A nanobody against a carrier domain-containing protein from Phyllobacteriaceae

Target sequence: MATDWMATLKEAGVLAKKTEADVEKLLASDTLSVEHAVRLLSAVNQLSEEFDEVLVEIEADEGIDEELLEAAFSIESLWSDLTLACLNRVRMLRGLPAIELDGKEEDGGEA

Starting nanobody, numbered sequentially: QVQLQESGGGLVQAGGSLRLSCAVSGSLSSILLVGWYRQAPGKQREFVASISSGGKTSYRDSVKGRFTISRDNAKNTVYLQMNSLKPEDTAVYYCNAEGITQSRGIDVEEYWGQGTQVTVSS

Predicted structure:
Amino acid sequence: MATDWMATLKEAGVLAKKTEADVEKLLASDTLSVEHAVRLLSAVNQLSEEFDEVLVEIEADEGIDEELLEAAFSIESLWSDLTLACLNRVRMLRGLPAIELDGKEEDGGEA
Amino acid sequence: QVQLQESGGGLVQAGGSLRLSCAVSGSLSSILLVGWYRQAPGKQREFVASISSGGKTSYRDSVKGRFTISRDNAKNTVYLQMNSLKPEDTAVYYCNAEGITQSRGIDVEEYWGQGTQVTVSS
Repeated sequence: MATDWMATLKEAGVLAKKTEADVEKLLASDTLSVEHAVRLLSAVNQLSEEFDEVLVEIEADEGIDEELLEAAFSIESLWSDLTLACLNRVRMLRGLPAIELDGKEEDGGEA
Repeated sequence: QVQLQESGGGLVQAGGSLRLSCAVSGSLSSILLVGWYRQAPGKQREFVASISSGGKTSYRDSVKGRFTISRDNAKNTVYLQMNSLKPEDTAVYYCNAEGITQSRGIDVEEYWGQGTQVTVSS
């Protein structure tokens, strides 16, 4: 059971890094249409939501190794950044200002 | 059909607090970004705060440290906690949501609520 999380996160990290590289290449294109940007956003968001399901299960495991939990949050952050980058490209192509999100929602451990 | 329902506005004395809520319902398959904007009489609508589906936030400089945006994914609801309110915070506050729809093919759409009045008396 413990090795399943290590293998799962390794696979998820590889996918996230591959997707990051592909997205950066596509977003660098001057010819990306708004229709293609919307489809890219949708595909990236779907992968992000699939990882969110994994994260829910990992967070529910009270015995999880803290290093694995940190890795899971790092992967989540990468998906969040990619999703926002794609959304901002759609916004820019539609004449809307980009949204720069440089803060984080407060951790649940504080008042 | 997507609906945004704001609540929590009202009259409060300067220095007081209010919590606004924005409940998102309808056929939006993924909520990507929810934000709060405000408009005082005779002024342009201005950005206040936003939060992404991944929990990343942004704030207008004049509200940083006083306002906190947060969300409850189980309820599809976003909150704006407004502390240390000042008369210049008086405005109609609007919720804005941006997300993916799939009803006639995949698209990204933006929706606005009707607004909730916040009045801060000196």

All structures and binding outcomes here are computed predictions, and none comes from an experiment.

1. The first mutant combines S30Y in CDR1 with T57I in CDR2. Binder S30 hydrogen-bonds to target N45 and E49, while T57 pairs its backbone with target D102 and G103 and rests against E105. The mutant ranks far worse than its parent, the starting design. Y30 lies against N45 and E49 without hydrogen bonding, and I57 pairs only with D102. The missing bonds at either site could explain the drop.

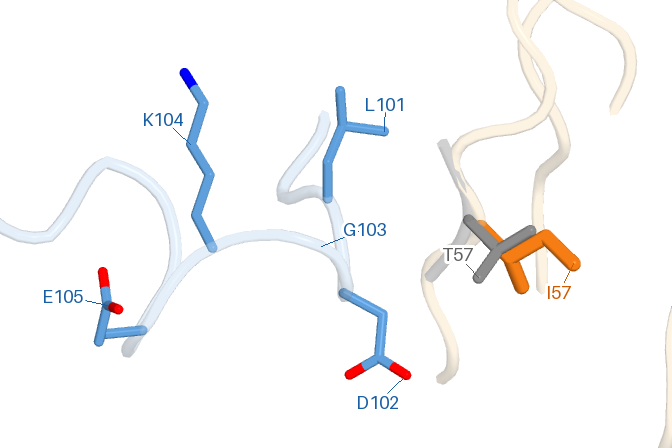
T57I beside target L101 through E105, with the old side chain in gray, the new one in orange and target residues in blue. The close-ups each come from a single predicted structure, whose polar contacts are dashed; the text goes by what most predictions agree on, which may be fewer bonds.

2. S30D changes the same hydrogen-bonding serine, and I100V shortens a CDR3 residue that sits against target S42 and N45. Predicted affinity decreases sharply. D30 puts a negative charge near target E49, V100 only grazes S42, and the pose shifts. Charge repulsion and poorer packing are both plausible causes.

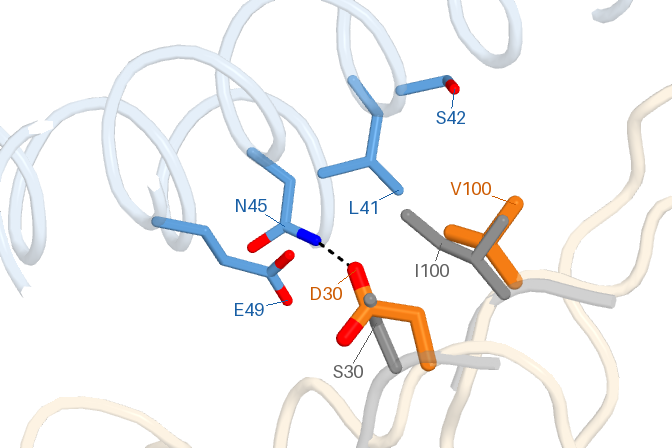
I100V and S30D with target L41, S42, N45 and E49.

3. Next come L32I and K56V. Binder L32 contacts target L41, N45 and L87, and K56 forms a salt bridge with target D81 while lying against L101. The pair is computed to be very unfavorable. The model cannot place this mutant reliably, so there are no new contacts to interpret, although valine clearly cannot form a salt bridge.

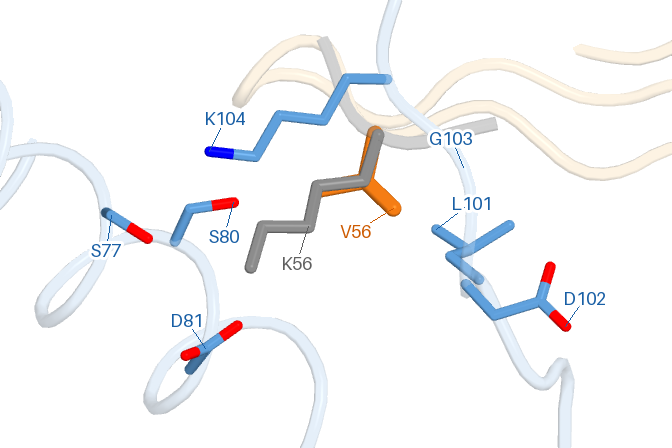
K56V laid onto the parent's pose, near target S77, S80, D81 and L101.

4. G55M adds a side chain where the binder backbone hydrogen-bonds to that of target E105. I100H puts a polar ring in place of the isoleucine against target S42 and N45. This mutant ranks far below the parent. Its binding pose is uncertain, which leaves the cause open.

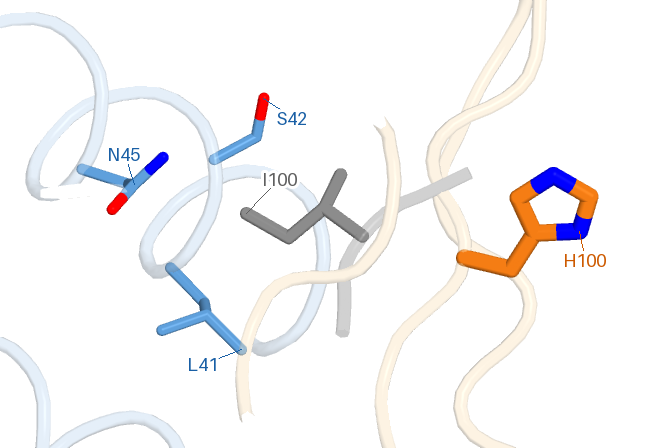
I100H near target L41, S42 and N45.

5. S50G removes a side chain that only brushes target I99 and L101, and E98T replaces a glutamate that packs and pairs its charge with target R91. The predicted effect is negative. T98 contacts target L87 instead, and binder L33 loses its own contact there. The lost salt bridge is a likely contributor, though glycine may also loosen CDR2.

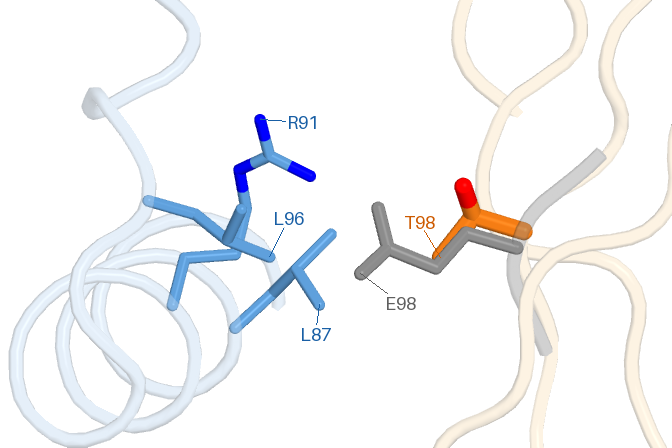
E98T with target L87, R91 and L96.

6. S50L and T57W enlarge two binder residues, the serine near target I99 and L101 and the threonine paired with target D102 and G103. Predicted affinity increases, and this mutant becomes the parent. L50 reaches I99. W57 keeps both backbone bonds and lies across target D102, G103 and K104, while binder S58 gains a hydrogen bond to D102. Covering more of this strand with its pairing intact probably helps, but the two substitutions cannot be credited separately.

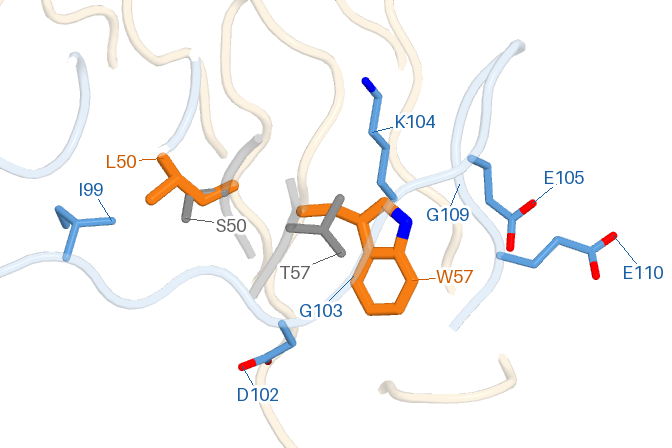
T57W and S50L with target I99 and D102 through E105.

7. This mutant carries L32F and I100P. In the new parent, L32 touches target L41 and L87, and I100 touches target L41, S42 and N45. It ranks worse. F32 extends to target N45 and T83, but P100 hardly reaches the target, and binder S30 loses both hydrogen bonds. The ring's extra contacts apparently do not make up for these losses.

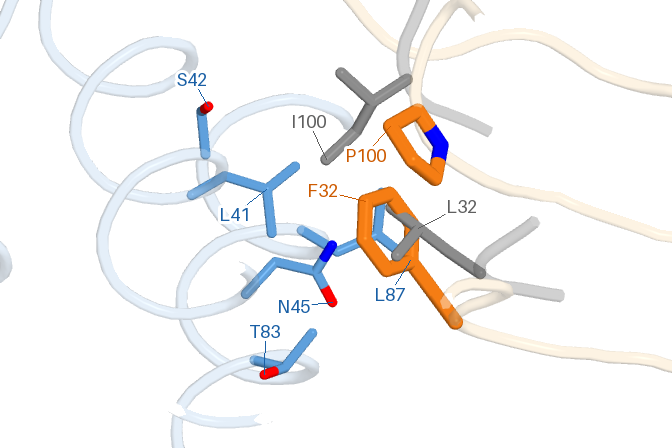
L32F and I100P among target L41, S42, N45, T83 and L87.

8. G55T and I106L alter two residues in only light contact, G55 with target G103 through E105 and I106 with target V38 and S42. The ranking is essentially unchanged, and the parent is kept. L106 settles against target V38, R39 and S42, T55 skims target E76, and binder W57 loses its packing against D102. Gains and losses may cancel, so added contacts need not improve a design.

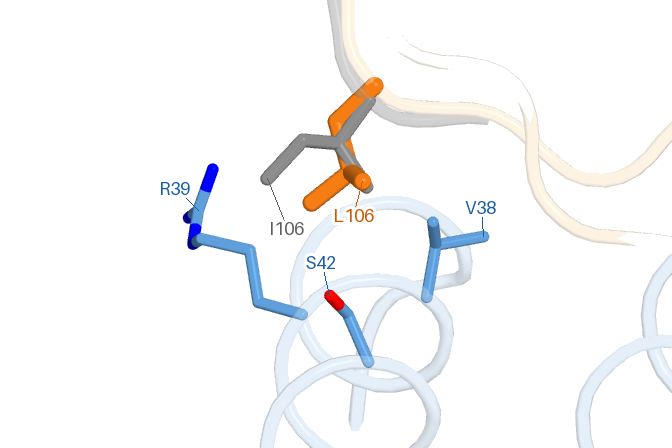
I106L beside target V38, R39 and S42.

9. L50V trims the leucine resting on target I99, and G54Q replaces a glycine loosely adjacent to target E76, S80 and K104. The result is computed to be favorable, and both substitutions pass into the parent. Q54 hydrogen-bonds to target S48 and lies against S80, while binder K56 gains contacts with target S77 and S80. Since V50 makes less contact than leucine did, the likelier source of the gain is the glutamine, whose long polar side chain suits these serines.

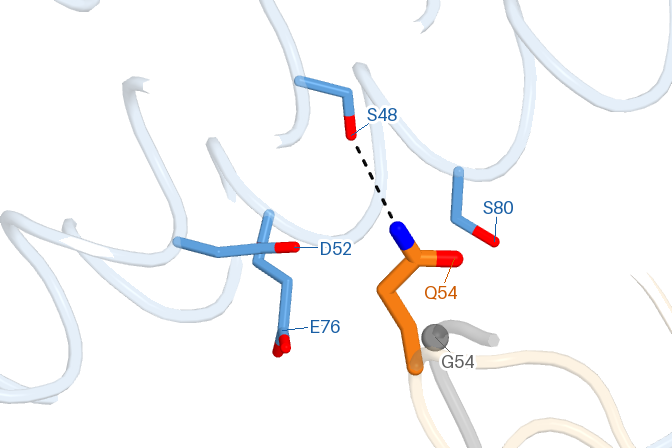
G54Q with target S48, D52, E76 and S80.

10. L32M changes the leucine against target L41 and L87. K56S shortens the lysine, which now hydrogen-bonds to target S77, lies along S80 and L101, and pairs with D81. Predicted affinity decreases. M32 keeps both of leucine's partners, whereas S56 keeps only L101. This suggests that position 56 needs length and positive charge.

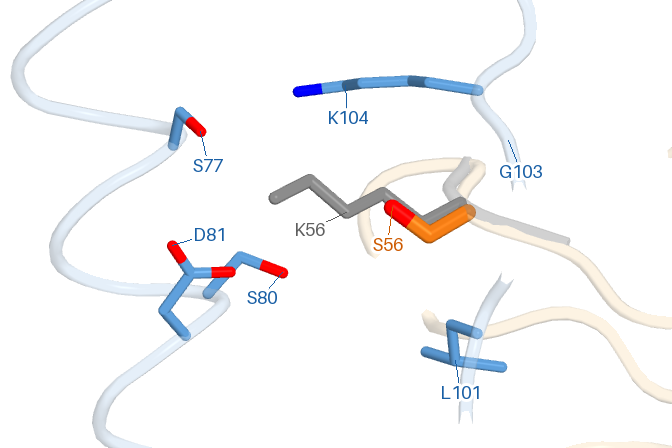
K56S near target S77, S80, D81 and L101.

11. S52Y replaces a serine in slight contact with target S80 and L101, and I100V again shortens the residue against target S42 and N45. The predicted effect is strongly negative. Y52 contacts target T83, L84 and L101 and hydrogen-bonds to the backbone of S80 and L84, but binder Q54 and K56 lose their bonds to target S48 and S77. The bulky ring may displace its neighbors. V100, which trades N45 for L41, has now appeared in two large declines and is also suspect.

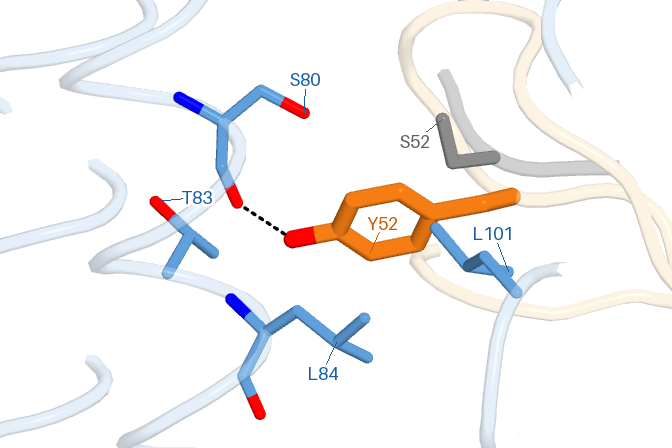
S52Y among target S80, T83, L84 and L101.

12. L33Y enlarges the leucine lying against target L87 and I99, and D107E lengthens the aspartate paired with target R94. The mutant ranks much worse. Y33 adds a contact with target L84, but E107 loses the salt bridge despite keeping its charge, and binder V108 leaves target V90. Crowding at position 33 or a displaced CDR3 could be responsible.

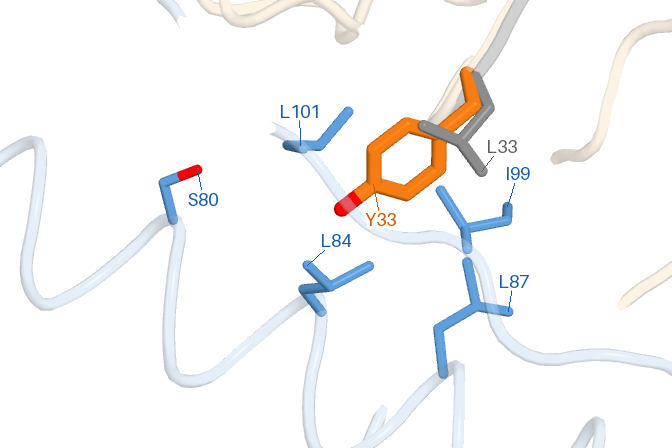
L33Y with target S80, L84, L87, I99 and L101.

13. K56R swaps the positive residue facing target D81, and D107F replaces the acidic partner of target R94. Predicted affinity stays about level, so the parent remains. R56 preserves the D81 salt bridge and hydrogen-bonds to target S80 instead of S77. F107 gives up R94, while binder I106 gains packing against target V38 and S42 and binder R71 pairs with target E105. The R94 salt bridge therefore seems dispensable, at least when other contacts form.

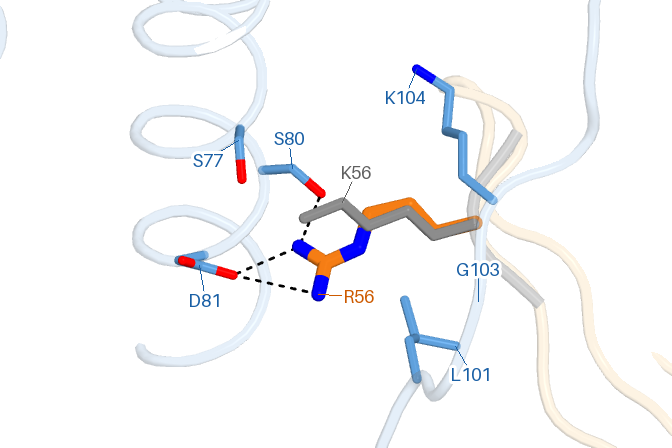
K56R beside target S77, S80, D81 and L101.

14. V50N puts a polar group where valine lightly touches target I99 and L101. E98D shortens the glutamate that lies against target L87 and R91 and pairs with the latter. Together they are computed to be highly unfavorable. D98 keeps the salt bridge but loses the packing, and binder L33 slips off L87. Charge alone may be insufficient at 98, and asparagine may be a poor match for its hydrophobic neighbors.

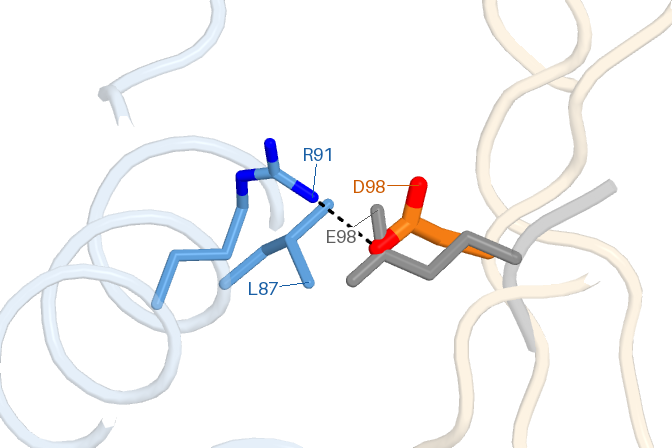
E98D with target L87 and R91.

15. L33I moves the branch point of the side chain against target L87 and I99, and I51Y replaces an isoleucine resting on target E105. The mutant ranks below the parent. I33 keeps both partners, Y51 hydrogen-bonds to E105 instead of packing there, and binder V108 loses target V90. These modest changes do not clearly explain the result.

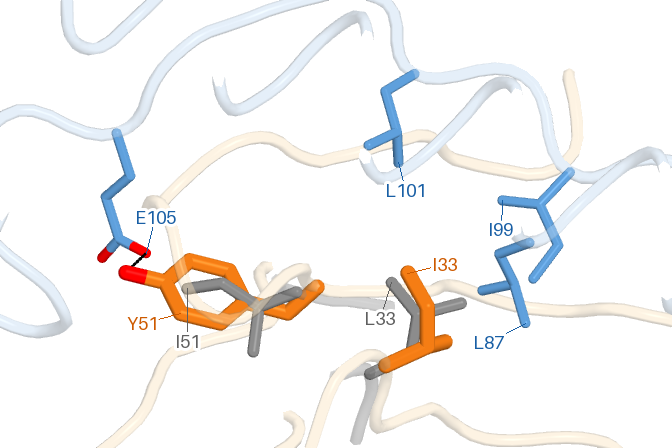
L33I and I51Y with target L87, I99, L101 and E105.

16. L33G removes that same leucine side chain from target L87 and I99, while S52M extends the serine near target S80 and L101. The predicted effect is negative. G33 makes no lasting contact, and M52 reaches I99 and L101 but not L87. Methionine probably replaces only part of the lost hydrophobic packing.

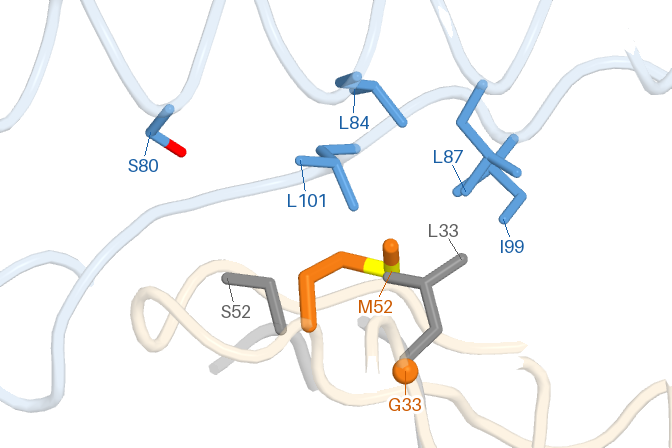
S52M and L33G near target S80, L84, L87, I99 and L101.

17. G55W places a large ring where the binder backbone bonds to target E105, and D107T replaces the aspartate paired with target R94. Predicted affinity decreases. W55 keeps the backbone bond and contacts target E105, G108 and G109, but binder I51 loses E105, T107 loses R94, and V108 loses target V90. Because mutant 13 tolerates losing R94, the disturbed packing may matter more.

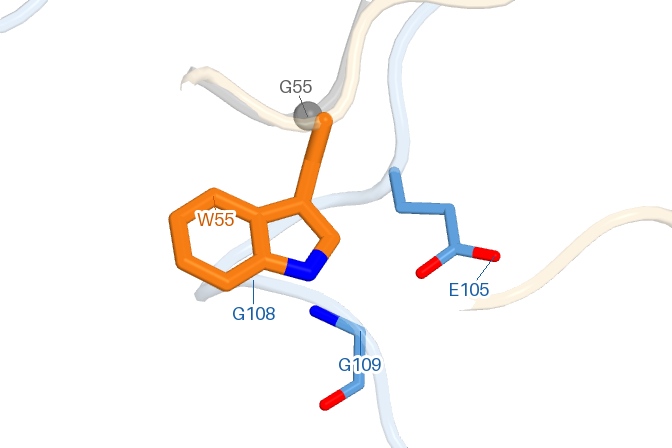
G55W with target E105, G108 and G109.

The best design is mutant 9, which carries S50V, G54Q and T57W. It ranks far better than the starting nanobody, and its interface is predicted with confidence.

Final sequence: QVQLQESGGGLVQAGGSLRLSCAVSGSLSSILLVGWYRQAPGKQREFVAVISSQGKWSYRDSVKGRFTISRDNAKNTVYLQMNSLKPEDTAVYYCNAEGITQSRGIDVEEYWGQGTQVTVSS

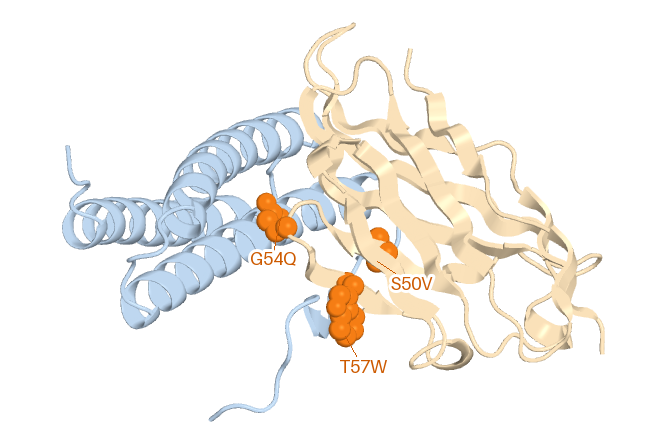
The final complex, with the target in pale blue, the binder in pale orange and the changed side chains as orange spheres.

The predictions favor a binder that grips both the target's helices and its strand at D102 through K104. Every mutant carries two substitutions, so the preferences at single positions are inferences.

In CDR2, they favor backbone pairing with the strand and a broad aromatic side chain, W57, lying over it, with binder S58 hydrogen-bonding alongside. Position 56 appears to need lysine or arginine to reach target D81. Position 54 suits a long polar residue that reaches target S48, and position 50 suits valine or leucine near target I99.

In CDR1, the favored residues are serine at 30, bonding to target N45 and E49, and leucines at 32 and 33, covering target L41, L87 and I99. In CDR3, they are a full-length glutamate at 98 for target R91, isoleucine at 100 for target S42 and N45, and V108 seated against target V38 and V90. The salt bridge from binder D107 looks less important.

The predictions argue against negative charge near target E49, short side chains at binder positions 56, 98 and 100, and bulky replacements at 33, 52 or 55. Extra contacts tend not to pay when they come at the expense of neighboring hydrogen bonds and packing.